Tuning a minibinder against a Ruminococcus PoNi domain protein

The target is a PoNi C-terminal domain-containing protein from Ruminococcus. The site spans several of its helices and loops, which present a mix of nonpolar, polar and charged side chains to a helical minibinder of 73 residues.

Target sequence: MRGILKSDEYFAEKLSKIDEEVAHYEELVAKVCAARGENDRGVQNGYGILASIYQNRINLIYTSGIRDDEIKETYISLLRYYVKTWEPDNSYFELIKVFSLAILLNIDSKNEDVAALIRLLREADYHDYLVDFLLSFIDKKCSENYPDFKWSNTYESLKDVVESENKENAIALLKSYLDNQWYDIHKECAWHDSHKSTKTTYYGYWSFESGALAKALELDDSSLKEQLYYPYDLVHRGDD

Starting binder: EDFIIETILQYYIYKLHKRIKKKKLKPKNEKILKKLIKSMVSALRSAEDISPEEAIDAFDSMEDLIDEVAKQE

A model of the two together, with the target as the first chain:
């Protein structure tokens, strides 16, 4: 159990419910797609909903520790639907999460959905410092080095982590980011404060981008093992 | 406690607000459409035995309305 804000019974019940409903909903969307075609707006919205469900499943699995061996498979399912509906005005936070998870799960541009997502970004002329940095570890052909962030008041302090003079300073800056900025910069996200809701919508709060940076920069993150929001076990996952 | 219904509602609130913003509607029409979305979400949360298909159809109709308002501007 990695999450401390809800009980084991909460997470076990959530995961069981997700799996029952996802299987039924996927079958429904596939049936509608067969009848109306993939470009039908209802089918496209169904794909968007499925991407959201699989995003939540990843957080729930990691937070609960239940079915931990299914995270990579869940991510592959997420990618399949995410790429079908991605547009440039989609959530920047979700895009960073998707690329951060690719690094954490050792998935690169050999995966056809990752490659397709990169093409969509290029077609949209999508420019961002952090996206370019993460992509340099995901696709050997991605050598762009855009100096600025697409949106202000988001991940700018992570540029200092990336450009730090030494690895000890990078870890100290990353800890400061997690302590002082992470939760507040995500205040507009739908999951923000979900642990306070009587609706069953809390799936765990994780800074996958912090984990991806620690892994990609080969930082000694031993001091972050118990750090709030830091996905330590995912950084040290041994499934290649 | 229907998990998938609440996921659908949160997704569509996000999607419809994004669609309104992308259409660059007149402020009066934007405000009216946001109120309608809020009312529809409230009704769907209150409905007994609403299926995912019924929720999606309702939101599909709202997307059509947003497009029609934009077309008439």
């Amino acid at each position: 159990m990695r999450g401390i804000l809800k009980s084991d019974e909460y997470f076990a019940e959530k995961l069981s419910k997700i799996d029952e409903e996802v299987a039924h909903y996927e079958e429904l969307v596939a049936k509608v797609c067969a009848a109306r075609g993939e470009n039908d707006r209802g089918v496209q919205n169904g794909y968007g909903i499925l991407a959201s469900i699989y995003q939540n499943r990843i957080n729930l699995i990691y937070t609960s520790g239940i079915r931990d061996d299914e995270i990579k498979e869940t991510y592959i399912s997420l990618l399949r639907y995410y790429v079908k509906t991605w547009e440039p005005d989609n959530s920047y936070f979700e895009l960073i999460k998707v690329f951060s998870l690719a690094i954490l799960l050792n998935i690169d541009s050999k995966n056809e959905d990752v490659a397709a997502l990169i093409r969509l970004l290029r077609e949209a002329d999508y420019h961002d410092y952090l996206v370019d940095f993460l992509l340099s570890f995901i696709d050997k052909k991605c050598s762009e080095n855009y100096p600025d962030f697409k949106w202000s008041n988001t991940y700018e302090s992570l540029k200092d982590v990336v450009e730090s003079e030494n690895k000890e300073n990078a870890i100290a800056l990353l800890k400061s980011y997690l302590d002082n900025q992470w939760y507040d910069i995500h205040k507009e996200c739908a999951w923000h404060d979900s642990h306070k809701s009587t609706k069953t919508t809390y799936y765990g709060y994780w800074s996958f981008e912090s984990g991806a940076l620690a892994k990609a920069l080969e930082l000694d993150d031993s001091s972050l093992k118990e750090q709030l929001y830091y996905p330590y076990d995912l950084v040290h996952r041994g499934d290649d | 406690e229907d998990f998938i219904i609440e996921t659908i509602l949160q997704y569509y609130i996000y999607k419809l607000h994004k669609r309104i913003k992308k259409k660059k509607l007149k402020p009066k029409n934007e405000k009216i459409l946001k109120k309608l979305i809020k009312s529809m979400v409230s009704a769907l949360r209150s409905a007994e035995d609403i299926s995912p298909e019924e929720a999606i159809d309702a939101f599909d109709s709202m997307e059509d309305l947003i497009d029609e308002v934009a077309k008439q501007e």

Every structure and change in binding described here is predicted rather than measured. Each round mutates the running best, initially the starting binder, and is compared with it.

1. Q: Should we worry that F3V/D64N might wreck binding? A: No, predicted binding stays about the same, and the pair is not kept. On the binder's first helix, Phe3 rests against target Ile18 and Tyr203, whereas the smaller valine meets Lys17 and Ile18. On its third helix, Asn64 replaces a salt bridge to target Arg41 with a hydrogen bond. Both changes may be minor, or they may cancel.

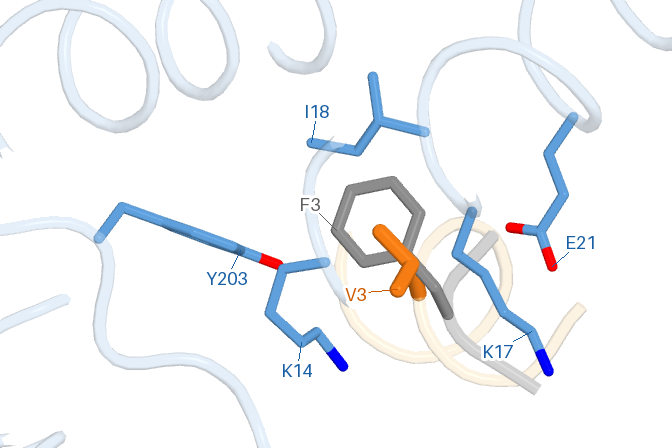
F3V, with the old side chain in gray, the new one in orange, and target residues including Lys17, Ile18 and Tyr203 in blue. The close-ups each come from a single predicted structure, whose polar contacts are dashed; the text counts only contacts that most of the models share.

2. Q: What is the consequence of I4K for target engagement? A: Weaker engagement is predicted, so Ile4 stays. This first-helix residue lies against target Glu21 and Ile53, and the lysine variant cannot be placed reliably. Although lysine could in principle pair with the glutamate, the position seems to prefer nonpolar packing.

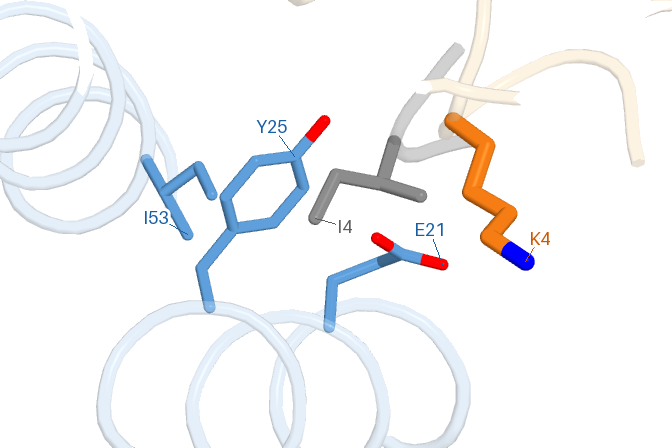
I4K beside target Glu21, Tyr25 and Ile53.

3. Q: How does P52V/E53M look for binding? A: Unremarkable, with predicted binding essentially unchanged. In the binder's third helix, valine leans on target Tyr25, which Pro52 only grazed, while methionine takes over Glu53's contact with target Leu28. Binder Ile56 loses touch with target Ile49, perhaps offsetting the added packing. The running best stands.

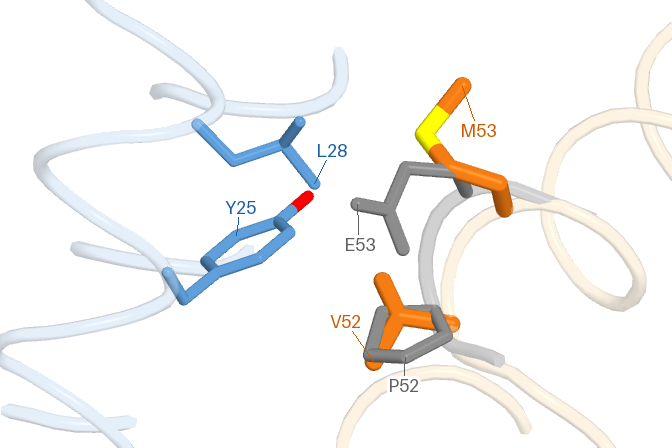
P52V/E53M with target Tyr25 and Leu28.

4. Q: Does I8W/K15S make the binder bind better? A: No, it is predicted to bind worse and is dropped. On the first helix, Ile8 normally sits against target Ile49, and Lys15 hydrogen-bonds to target Asn45. Tryptophan may be too bulky, or serine too short, but the variant has no trustworthy structure and neither mutation is tested alone.

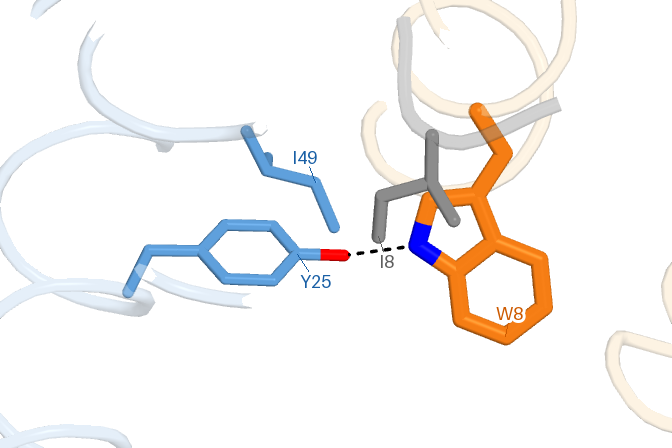
I8W near target Tyr25 and Ile49.

5. Q: Is T7G a favourable change for binding? A: Yes, the predicted gain is large, making this the running best. Thr7, in the first helix, only brushes target Ser52, Ile53, Asn56 and Tyr203, and glycine makes little contact either. However, the binder shifts: its Phe3 gains target Val22 and Arg57, and its Asp2 moves away from the like-charged target Glu21. Glycine usually costs helix stability, but here removing a side chain plausibly lets the helix seat better.

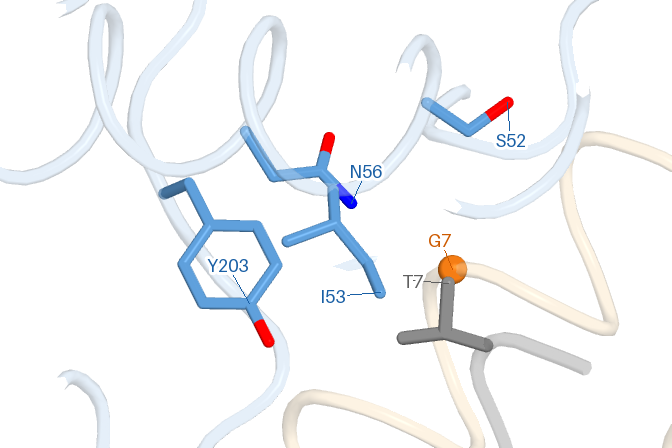
T7G facing target Ser52, Ile53, Asn56 and Tyr203.

6. Q: Is there reason to fear that F3L/K18I harms binding? A: Yes, binding is predicted to worsen, so both are discarded. Binder Leu3 keeps target Ile18 and finds some new partners, but gives up Val22, Ile53, Asn56, Arg57 and Tyr203. Further along the helix, Ile18 still touches target Asp89 but cannot reproduce lysine's salt bridge to it or hydrogen bond to target Asn90. Either loss could be responsible.

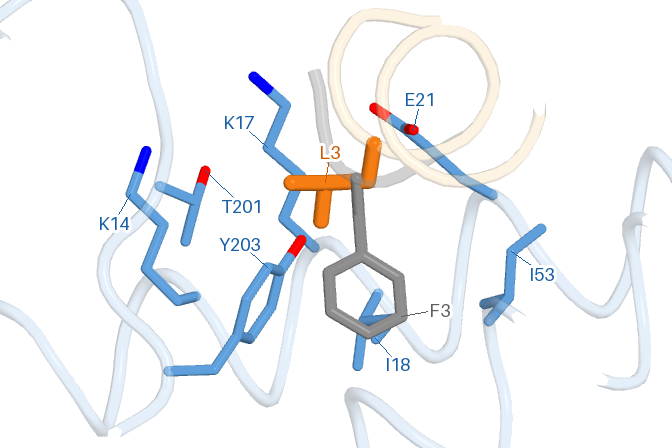
F3L among target Lys17, Ile18, Glu21, Ile53, Thr201 and Tyr203.

7. Q: What should E6Y/K22H do to target engagement? A: The prediction is weaker engagement, and the running best stays. On the first helix, Glu6 contacts target Tyr203, and tyrosine extends that to Ala190, Trp191 and Thr200. His22 offers target Asp89 a hydrogen bond where lysine made a salt bridge. Meanwhile, binder Phe3 loses target Val22, Ile53 and Asn56. Extra contacts at one position need not improve the whole interface.

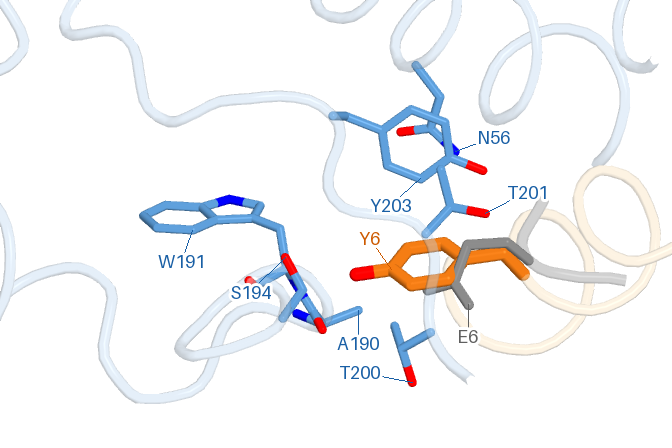
E6Y with target Ala190, Trp191, Thr200 and Tyr203.

8. Q: How does binding look with R45E? A: Very poor; predicted binding deteriorates sharply, so Arg45 stays. From the second helix, it hydrogen-bonds to the backbone of target Ala190, while its own backbone bonds to target Lys199. The glutamate variant yields no dependable placement. A likely reason is that this shorter, negative side chain cannot donate arginine's hydrogen bond.

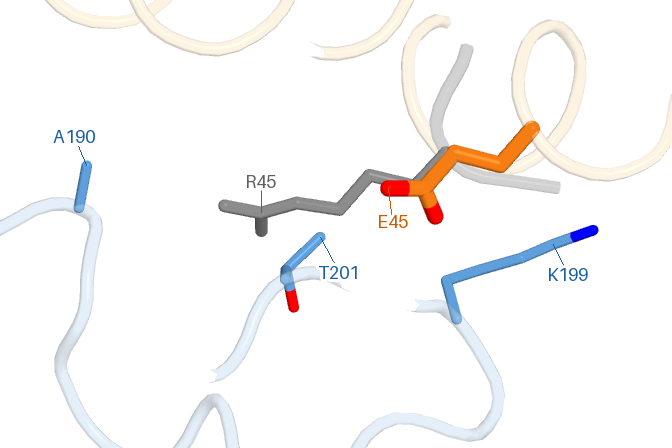
R45E near target Ala190, Lys199 and Thr201.

9. Q: Does I4R/K18N tighten binding? A: No, predicted binding is far worse, and neither is kept. Binder Ile4 nestles among target Glu21, Val22, Tyr25 and Ile53, while binder Lys18 engages target Asp89 and Asn90. Where their replacements sit is uncertain. As in round 2, a positive charge probably suits position 4 badly, and removing Lys18's charge may add to the cost.

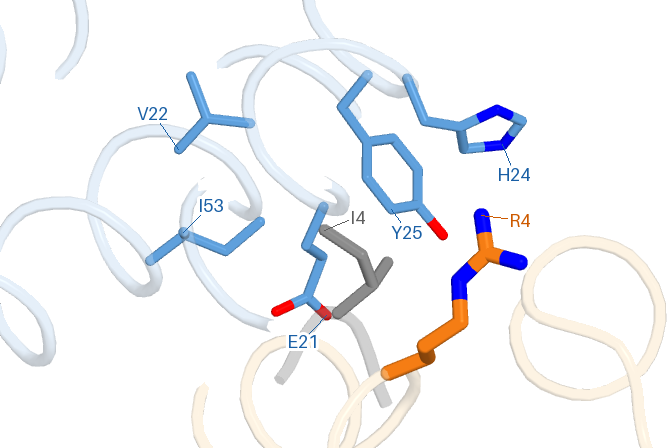
I4R among target Glu21, Val22, Tyr25 and Ile53.

10. Q: Could K21R be called a favourable change? A: Yes, it is predicted to be favourable and joins the running best. Lys21, late in the first helix, only skims target Trp151. Arginine forms a hydrogen bond to the backbone of target Asp89, probably helped by its longer reach and additional donor groups.

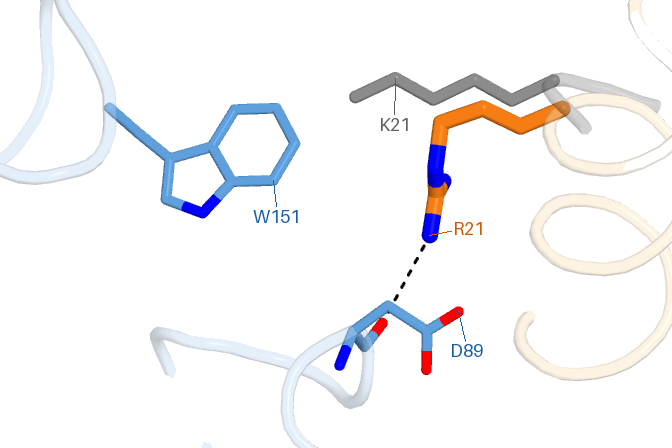
K21R beside target Asp89 and Trp151.

11. Q: Should we be concerned that E53L might damage binding? A: Yes, binding is predicted to worsen, so Glu53 remains. Neither side chain at this third-helix position makes lasting contact with the target. Binder Tyr14 stops packing against target Asp89, but the contacts do not clearly explain the result.

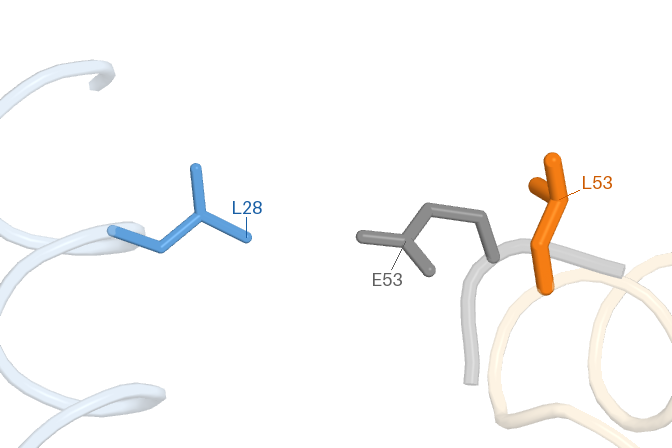
E53L with target Leu28.

12. Q: What does Y11A mean for target engagement? A: Much weaker engagement is expected, and the tyrosine is retained. In the middle of the first helix, Tyr11 covers target Asn45, Gly48 and Ile49 and hydrogen-bonds to Asn45. Alanine scarcely reaches target Gly48 and Ser52. A glycine leaves open space on a helix surface, and the aromatic ring appears to fill it well.

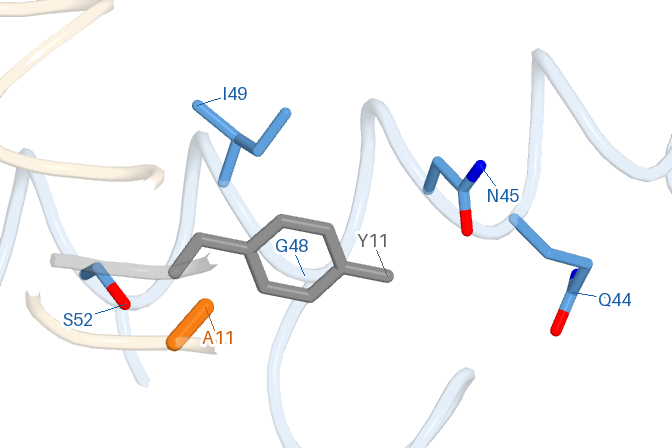
Y11A opposite target Asn45, Gly48, Ile49 and Ser52.

13. Q: How does Y14N/S46D look for binding? A: Promising: predicted binding improves, and both carry forward. On the first helix, Tyr14's contacts with target Asp89, Asn90 and Ser91 give way to an asparagine hydrogen bond with target Glu94. On the second, Asp46 bonds to target Ser197, where serine had no stable partner. Binder Gln10 also switches its hydrogen bond from target Asn56 to Gln55. Neither mutation can be credited alone.

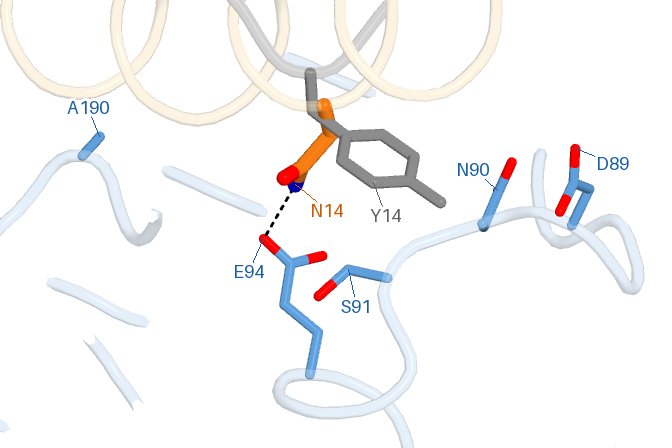
Y14N with target Asp89, Asn90, Ser91 and Glu94.

14. Q: Does the binder hold the target better with I13S/K22R? A: Yes, predicted binding goes up, and the pair enters the running best. In the first helix, Ser13 largely surrenders isoleucine's contact with target Ala190, which binder Val41 now touches. Lys22 was making only glancing contact with target Asp89, whereas arginine forms salt bridges to both Glu87 and Asp89. That charge pairing is a plausible explanation, though serine may contribute too.

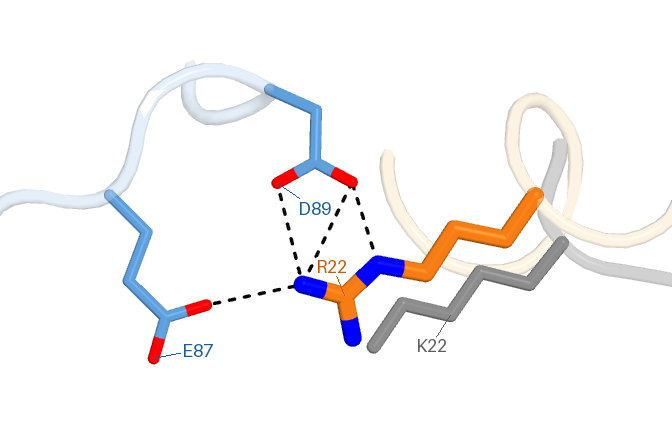
K22R alongside target Glu87 and Asp89.

15. Q: Would F3D/R21S be favourable for binding? A: No, it is predicted to be strongly unfavourable and is set aside. Binder Phe3 lies among target Lys14, Lys17, Ile18, Glu21, Leu60 and Tyr203, while binder Arg21 meets target Trp151 and the Asp89 backbone. No convincing arrangement emerges for the variant. Aspartate would put a negative charge near target Glu21 in place of a well-packed ring, and serine probably lacks arginine's reach.

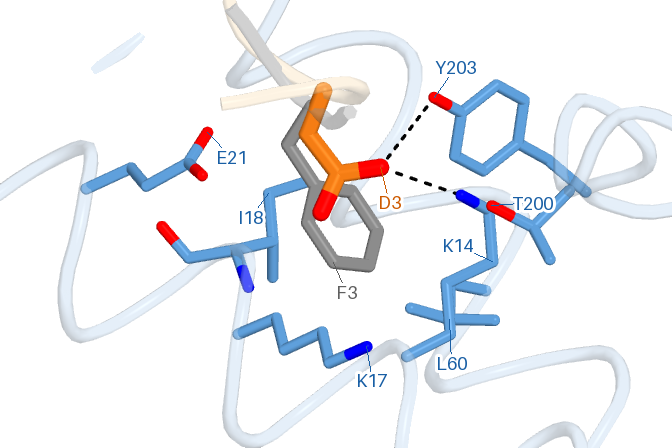
F3D among target Lys14, Lys17, Ile18, Glu21, Leu60 and Tyr203.

The best design overall comes from round 14 and carries T7G/I13S/Y14N/K21R/K22R/S46D. It is predicted to bind far better than the start, with a confidently modelled interface.

Final binder: EDFIIEGILQYYSNKLHKRIRRKKLKPKNEKILKKLIKSMVSALRDAEDISPEEAIDAFDSMEDLIDEVAKQE

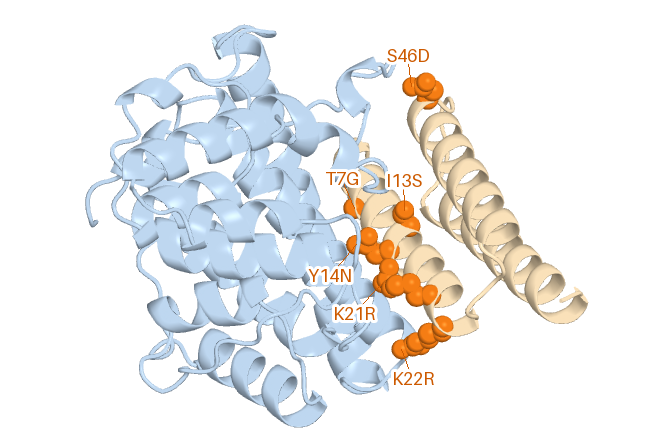
The whole final complex, with the target in pale blue, the binder in pale orange and side chains that differ from the start as orange spheres.

Against this target, the predictions favor a first helix that packs along the target's helices. That means nonpolar binder residues at positions 3, 4 and 8, glycine at 7, and Tyr11 over target Gly48 and Ile49. Phe3 makes broad contact, although valine is tolerated in one early pair.

Further along, they favor polar and charged partners. Binder Gln10 and Asn14 hydrogen-bond to target Glu94, while the positive Lys18, Arg21 and Arg22 face the target's acidic loop around Glu87 and Asp89. On the binder's second helix, Arg45 and Asp46 supply hydrogen bonds to the target stretch from Ala190 to Thr198.

The clearest things to avoid in the binder are a positive charge at 4, alanine at 11, glutamate at 45 and, for unclear reasons, leucine at 53. The predictions also disfavor leucine or aspartate at 3, bulky aromatics at 6 or 8, and removing the positive charge at 15, 18, 21 or 22, though that evidence comes only from paired mutations.